Engineer: A glutamate sits at the start of one of the target's strands, right after a lysine and an arginine, with our nanobody lying against it. The target is an archaeal EVE domain-containing protein.

Target sequence: MSEDQNYGYILRLSTEDWRDQVYELKKYYSGVMRGWKRETPILLAMKTDAGDSFIGYGVVGKVEHLWELPPEEEAYCRENNWKCALTFKALNRFERPYPIKESLLAEDPRKGSFLHAARLTEDQVDAILDAAEEYQEKTENP

Starting nanobody: QVQLQESGGGLVQAGGSLRLSCAASGSTDIPDVMGWYRQAPGKQREFVAISLKKRFFQAGSVKGRFTISRDNAKNTVYLQMNSLEPEDTAVYYCNVDVGYKEYWGQGTQVTVSA

Modelled complex:
């Protein structure tokens, strides 16, 4: 199976500290290998007060394996069992987390932890991002 | 060899508008990514807006004020900048990915006076 059959991925963030690290460094450290490529859209997800939600997105600009990282960064990744670093060339955070249960994935058999590193088609990425944008425009207090 | 021709920068008062253009030449392929980054003095270069295939992405800080558009027939990307603020003052760089290579323009200064 060609790795080029998948367009984008969901990557989960388990804690607010890891979320903050991603947005501060413009990097996601991955514990899984997927044949990561530059120009890949990533939908970032974590549990929020609104439930399990998309909190933002990025576009991968650079992929670095452990041996390509500076020694301190390589050691940091080894301490956390991370295999590579994805540096984003574009990275946004939604003001209003978009609940996954309100997305086209609401009835997707991939639930919970199965969504981590889940592959998405181009149509799925586009539909989720369009819906997330509409969701930003619907404020709780019009 | 891809060549990038940037234009449209300059000096403008707060609240004003500018339109940046960047034409890519020297390749028959449609670029995978075209977009804009900016760098203010003493700061890291930051994402402003990019086009990836048919989809546009914009940084939260410029959403609603800046609009990216693209003309694939001319391999040209545009950035319409409205409601400019002094904080938008920076060198703006065109960025293009095509044929597994990344290209950067030389940059154009945008200065927004109070």
């Amino acid at each position: 199976m060609s790795e080029d059959q998948n367009y984008g991925y969901i990557l989960r963030l388990s804690t607010e500290d890891w979320r903050d690290q991603v947005y501060e460094l413009k990097k996601y450290y991955s514990g899984v290998m997927r044949g990561w490529k530059r120009e890949t859209p990533i939908l970032l997800a974590m549990k929020t007060d609104a439930g399990d939600s998309f909190i933002g997105y990025g576009v991968v600009g650079k992929v670095e394996h452990l041996w390509e990282l500076p020694p301190e960064e390589e050691a940091y990744c080894r301490e956390n069992n991370w295999k590579c670093a994805l540096t984003f060339k574009a990275l946004n955070r939604f003001e209003r987390p978009y609940p996954i249960k309100e997305s086209l994935l609401a009835e997707d058999p991939r639930k919970g932890s199965f969504l981590h590193a889940a592959r998405l088609t181009e149509d799925q990425v586009d539909a989720i991002l369009d819906a997330a944008e509409e969701y930003q425009e619907k404020t709780e207090n019009p | 060899q891809v060549q990038l021709q940037e234009s449209g920068g300059g000096l403008v008062q707060a609240g004003g508008s500018l339109r940046l253009s960047c034409a890519a030449s020297g390749s028959t392929d449609i670029p995978d990514v075209m977009g804009w980054y900016r760098q203010a003095p003493g700061k890291q270069r930051e994402f402003v807006a990019i086009s990836l295939k048919k989809r546009f992405f914009q940084a939260g800080s410029v959403k609603g004020r800046f609009t990216i558009s693209r003309d694939n027939a001319k391999n040209t990307v545009y950035l319409q900048m409205n409601s400019l603020e002094p904080e938008d003052t920076a060198v703006y760089y065109c960025n293009v990915d095509v044929g597994y290579k990344e290209y950067w323009g030389q940059g154009t200064q945008v200065t927004v006076s109070a």

What surrounds that glutamate?

Analyst: It is the target's Glu39, numbering each chain sequentially, without an antibody scheme. The site also includes strands carrying Val59, Lys89 and Ala90, and an acid-rich helix. All structures and binding outcomes here are computed, not measured. Each mutant is compared with the template, the best design so far.

Engineer: What does N95Y do in CDR3?

Analyst: Predicted binding is weaker. The binder's Asn95 only grazes the target's Lys89. Tyrosine hydrogen-bonds to that lysine, but the binder's Glu102 loses its salt bridge to it, and packing on the target's Glu39 and Val59 thins. The ring may displace its neighbours.

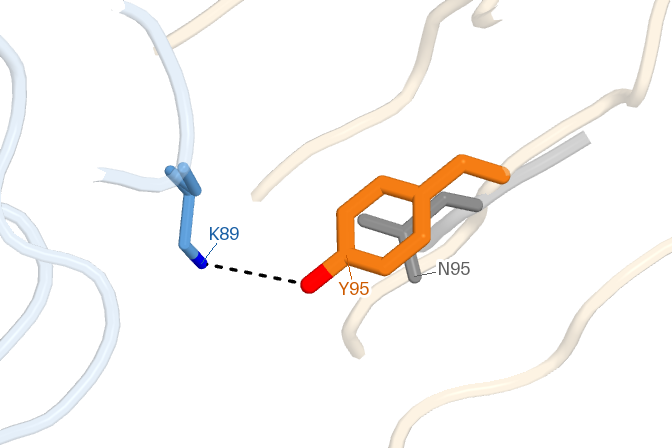
N95Y beside the target's Lys89, with the old side chain gray, the new one orange and target residues blue. Only one of the repeated predictions is pictured each time, with dashes for its possible hydrogen bonds; the text goes by what most predictions agree on, which may be fewer bonds.

Engineer: And Q58L, in CDR2?

Analyst: Predicted binding is about the same, so the template stays. Glutamine and leucine both hydrogen-bond to the target's Asn92 through their backbone, which probably explains why the side chain matters little.

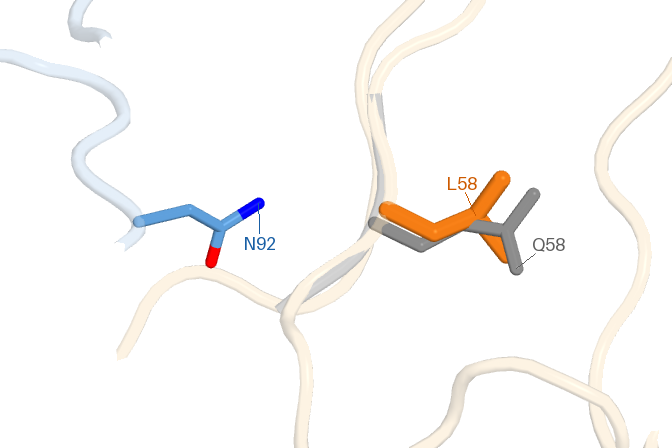
Q58L with the target's Asn92.

Engineer: How about V33I, in CDR1?

Analyst: It is a better predicted binder and becomes the template. Both residues rest on the target's Glu39, so the contacts don't explain the gain, though isoleucine's extra carbon may fill the space more snugly.

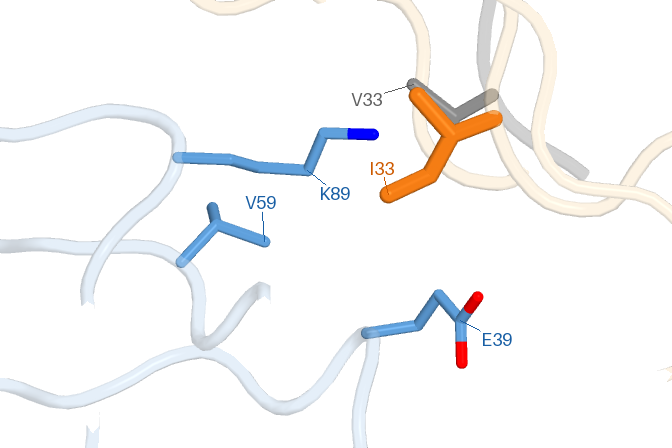
V33I with the target's Glu39, Val59 and Lys89.

Engineer: What happens with F57H, in CDR2?

Analyst: That swap is predicted to diminish binding. The binder's Phe57 lies on the target's Tyr57, Val59 and Leu129. Histidine adds a hydrogen bond to the tyrosine but leaves the leucine, and the binder's Arg55 loses its salt bridge to the target's Asp130. Despite some new packing elsewhere, a smaller, polar ring seems ill suited to this greasy patch.

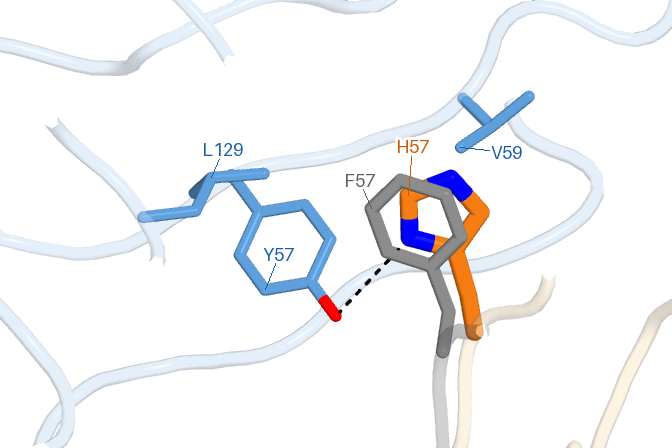
F57H with the target's Tyr57, Val59 and Leu129.

Engineer: And L52F, in the same loop?

Analyst: Predicted binding is stronger, and Phe52 joins Ile33 in the template. Leucine covers the target's Glu39 and Pro41; the broader ring reaches Val59 too, plausibly burying more nonpolar surface. A few neighbouring contacts go, but the binder's Ile33 also settles on Val59, and its Lys53 pairs with the target's Glu122.

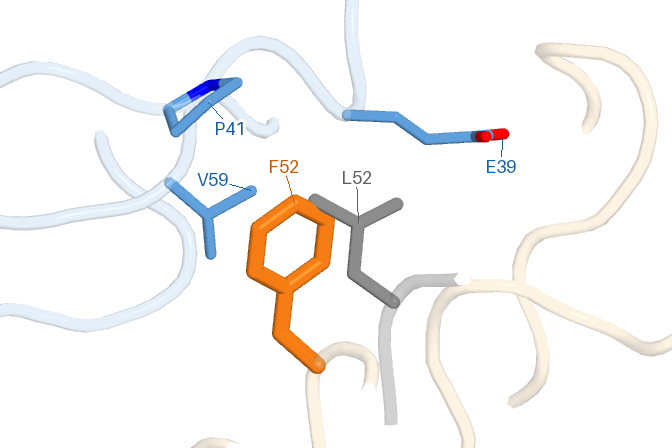
L52F with the target's Glu39, Pro41 and Val59.

Engineer: What does Y100A do in CDR3?

Analyst: It is expected to reduce affinity. The binder's Tyr100 lies along the target's Lys37, Arg38 and Glu39, hydrogen-bonds to Asn6 and Lys37, and makes a backbone hydrogen bond with Glu39. Alanine merely brushes Arg38, apparently too small to cover that stretch.

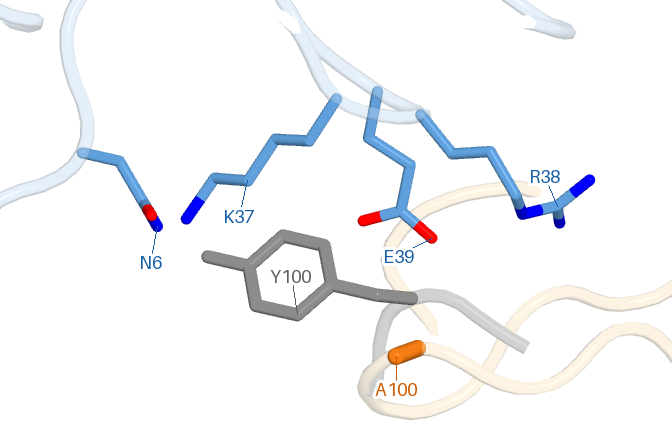
Y100A with the target's Asn6, Lys37, Arg38 and Glu39.

Engineer: And K101D, next door?

Analyst: Predicted binding is much weaker. The binder's Lys101 only skims the target's Arg38 and Glu39, and aspartate makes no lasting contact. The binder's Tyr100 also loses its hydrogen bond to the target's Asn6, and Ile33 and Asp97 lose some packing. The effect looks indirect, perhaps from extra negative charge near the target's Glu39.

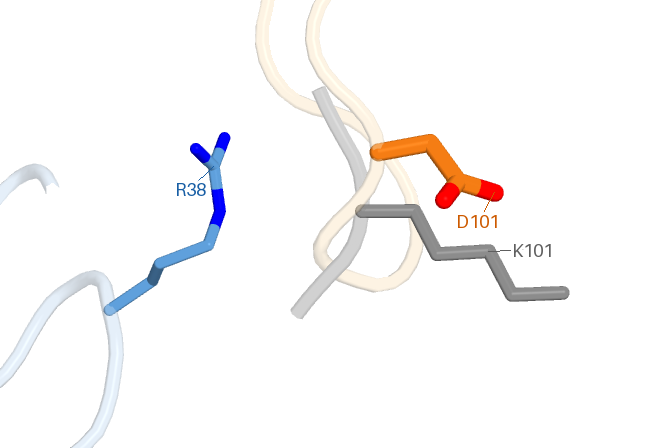
K101D with the target's Arg38.

Engineer: How does N95Y fare on the current template?

Analyst: It is a far poorer predicted binder. Here the binder's Asn95 already hydrogen-bonds to the target's Lys89. With tyrosine, no reliable binding arrangement emerges, so crowding around the lysine is only a guess.

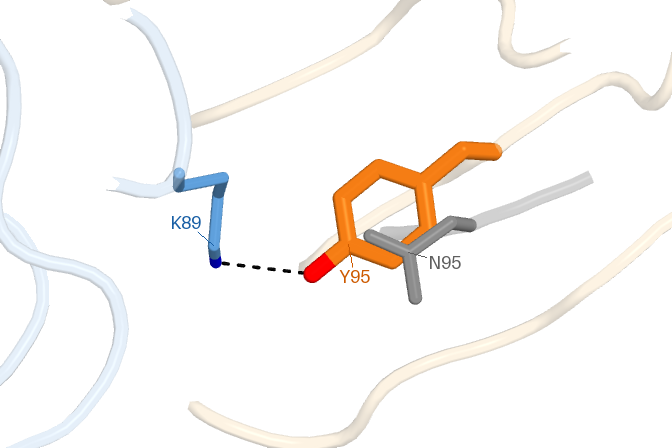
N95Y with the target's Lys89.

Engineer: What about K53Y, in CDR2?

Analyst: The swap is predicted to diminish binding sharply. Tyrosine lies against the target's Asn6, Pro41 and Glu122, but gives up lysine's salt bridge to Glu122. The binder's Ile33 and Ile50 also lose packing on the strands. The new contacts seem a poor trade for a charge pair.

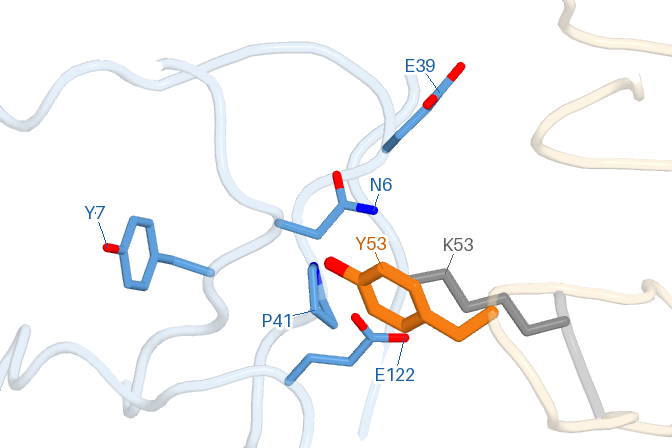
K53Y with the target's Asn6, Tyr7, Glu39, Pro41 and Glu122.

Engineer: And K53R/G99R/K101D together?

Analyst: Predicted binding is essentially unchanged, and the template stays. Arg53 keeps the salt bridge to the target's Glu122 and adds packing there and on Asn6. In CDR3, binder positions 99 and 101 hardly meet the target before or after. Since K101D alone is so costly, its companions apparently compensate, perhaps because Arg99 restores a positive charge to the loop.

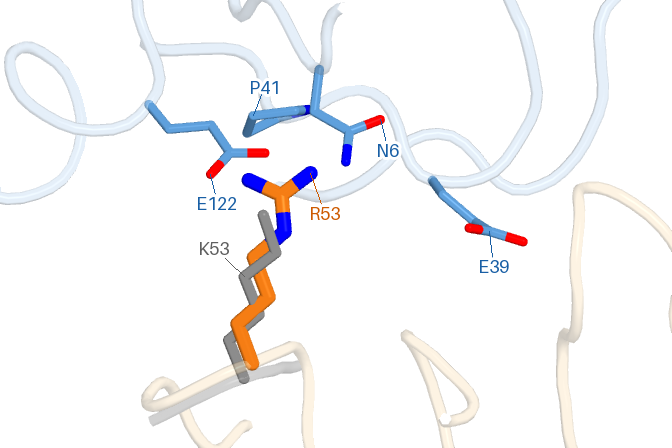
K53R with the target's Asn6, Glu39, Pro41 and Glu122.

Engineer: What comes of F52Y/D97Y/Y100R?

Analyst: This mutant is expected to reduce affinity greatly. It has no dependable modelled placement on the target. It adds a hydroxyl to the binder's Phe52, removes Asp97's salt bridges to the target's Arg38 and Lys89, and replaces the Tyr100 ring with a positive charge beside basic target residues. Any of these could contribute.

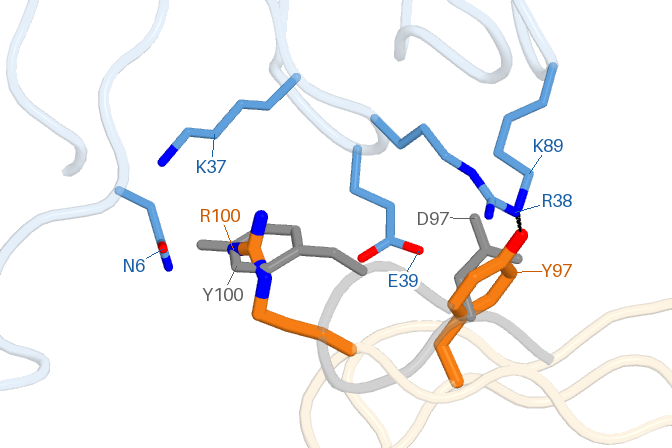
D97Y and Y100R with the target's Asn6, Lys37, Arg38, Glu39 and Lys89.

Engineer: And R55V, in CDR2?

Analyst: Predicted binding is far weaker. The binder's Arg55 lies over the target's Tyr57 and Leu129, hydrogen-bonds to the Asp126 backbone, and forms salt bridges with Asp126, Asp130 and Glu133. Valine keeps only the tyrosine contact, presumably lacking both the reach and the charge for this acidic helix.

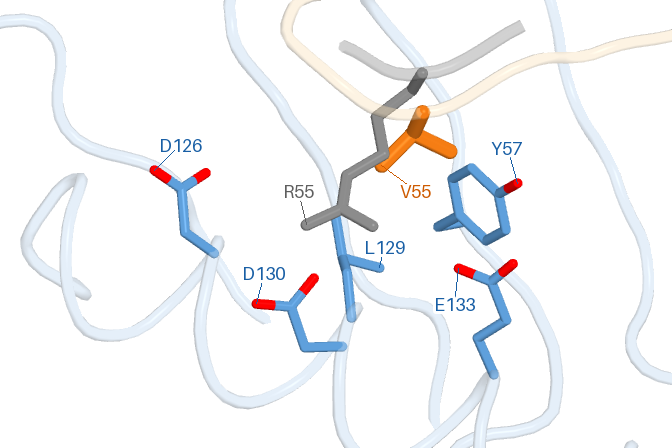
R55V with the target's Tyr57, Asp126, Leu129, Asp130 and Glu133.

Engineer: What does F57Y do?

Analyst: It is a much poorer predicted binder. In this template, the binder's Phe57 nestles among the target's Tyr57, Gly58, Val59, Ala90, Leu91 and Asn92. Tyrosine loses Gly58, Val59 and Leu91, and nearby packing loosens. Together with the histidine result, this suggests a snug site that disfavors polar groups on the ring.

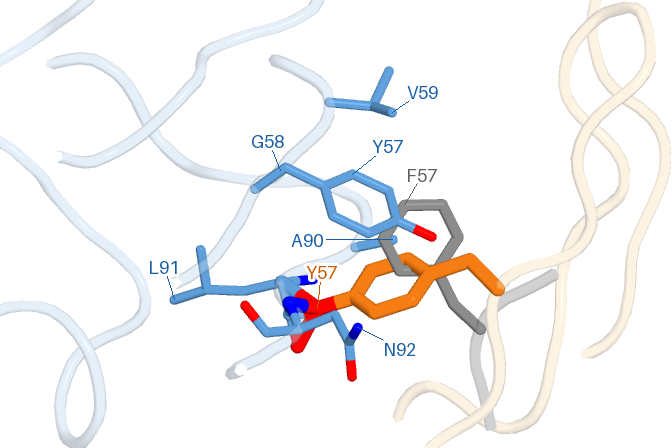
F57Y with the target's Tyr57, Gly58, Val59, Ala90, Leu91 and Asn92.

Engineer: How about I50N/D97E/Y100W?

Analyst: The combination is predicted to diminish binding greatly. In CDR2, Asn50 trades isoleucine's packing on the target's Lys89 and Ala90 for a hydrogen bond to the Lys89 backbone. Glu97 keeps both salt bridges but loses packing, while Trp100 rests only on the target's Arg38, without tyrosine's hydrogen bonds. The lost close fit may matter, but no single swap can be blamed.

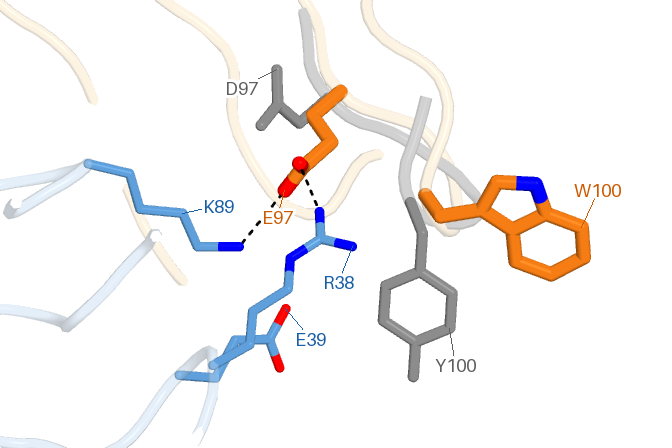
Y100W and D97E with the target's Arg38, Glu39 and Lys89, the old binder laid onto the new pose.

Engineer: And I33A/F56L/V98I?

Analyst: Predicted binding is weaker. The binder's Ile33 spans the target's Glu39, Val59 and Lys89, whereas alanine just grazes Lys89. In CDR2, Leu56 lacks the backbone hydrogen bond Phe56 makes to the target's Asn92. CDR3 position 98 has little contact either way. A gap at 33 would fit the V33I result, though this mutant doesn't isolate it.

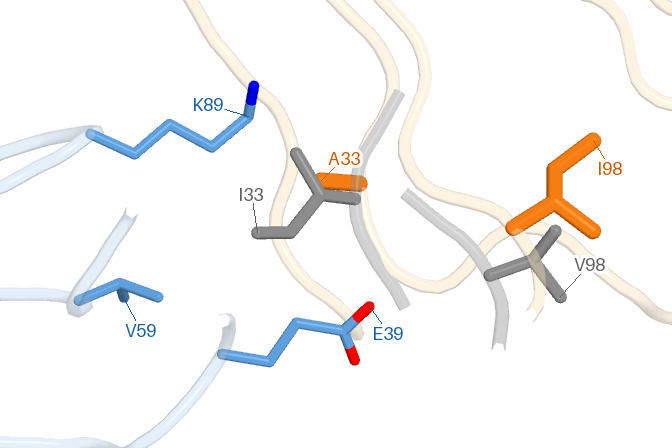
I33A and V98I with the target's Glu39, Val59 and Lys89.

Engineer: What about D32A/G99R/K101D?

Analyst: It is expected to enhance affinity, and all three swaps enter the template. In CDR1, Asp32 holds a negative charge near the target's Glu39; alanine packs there instead. The binder's Arg99 and Asp101 remain marginal contacts, and its Tyr100 loses touch with the target's Asn6 and Arg38. Relief of repulsion is plausible, since the other mutant with G99R/K101D keeps Asp32 and gains nothing. That one also carries K53R, however, so the credit stays shared.

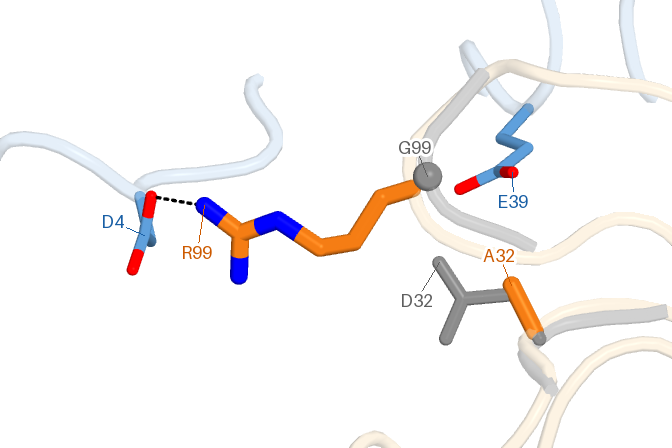
D32A and G99R with the target's Asp4 and Glu39.

Engineer: And N95Y/D97E/Y100E?

Analyst: That mutant is a poorer predicted binder. Tyr95 keeps the hydrogen bond to the target's Lys89 and packs on it, and Glu97 retains both salt bridges. Glu100 preserves the backbone hydrogen bond with the target's Glu39 but trades packing on Lys37 and Glu39 for Arg38. The binder's Ile33 also slips off the target's Val59 and Lys89. Crowding or added negative charge could be responsible; the swaps can't be separated.

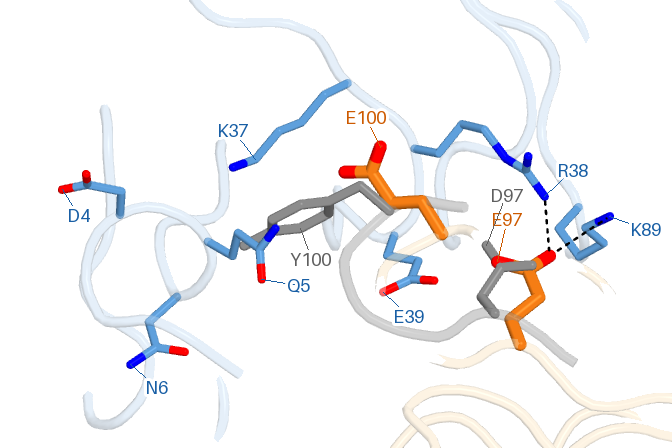
Y100E and D97E with the target's Asp4, Gln5, Asn6, Lys37, Arg38, Glu39 and Lys89.

Engineer: Which design comes out best overall?

Analyst: The one carrying D32A/V33I/L52F/G99R/K101D. Its predicted binding is far stronger than the starting nanobody's, and its interface is modelled with confidence.

Final nanobody: QVQLQESGGGLVQAGGSLRLSCAASGSTDIPAIMGWYRQAPGKQREFVAISFKKRFFQAGSVKGRFTISRDNAKNTVYLQMNSLEPEDTAVYYCNVDVRYDEYWGQGTQVTVSA

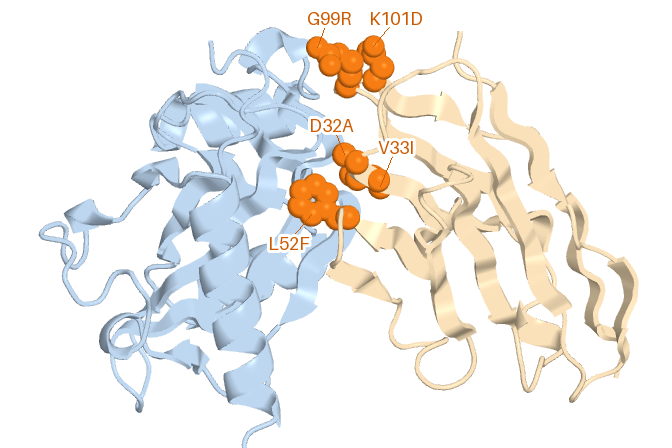
The whole final complex, with the target pale blue, the binder pale orange and side chains that differ from the start as orange spheres.

Engineer: So what does this target want from a binder?

Analyst: The predictions favor a close-fitting nonpolar centre: binder Ile33, Ile50, Phe52 and Phe57 over the target's strands, around Pro41, Val59 and Ala90. At the acidic helix they favor long, positive side chains, with lysine or possibly arginine at binder position 53 for the target's Glu122, and Arg55 for its Asp126, Asp130 and Glu133.

In CDR3, the favored arrangement has the binder's Asp97 and Glu102 pairing with the target's Arg38 and Lys89, a compact Asn95 hydrogen-bonding to that lysine, and Tyr100 lying along the target's Lys37 and Glu39. A small neutral residue at binder position 32 appears to suit Glu39, though that evidence comes from a combination.

The predictions disfavor polar rings at binder position 57, tyrosine at 95, loss of positive charge at 53 or 55, shrinking Tyr100 to alanine, and aspartate at 101 without accompanying swaps.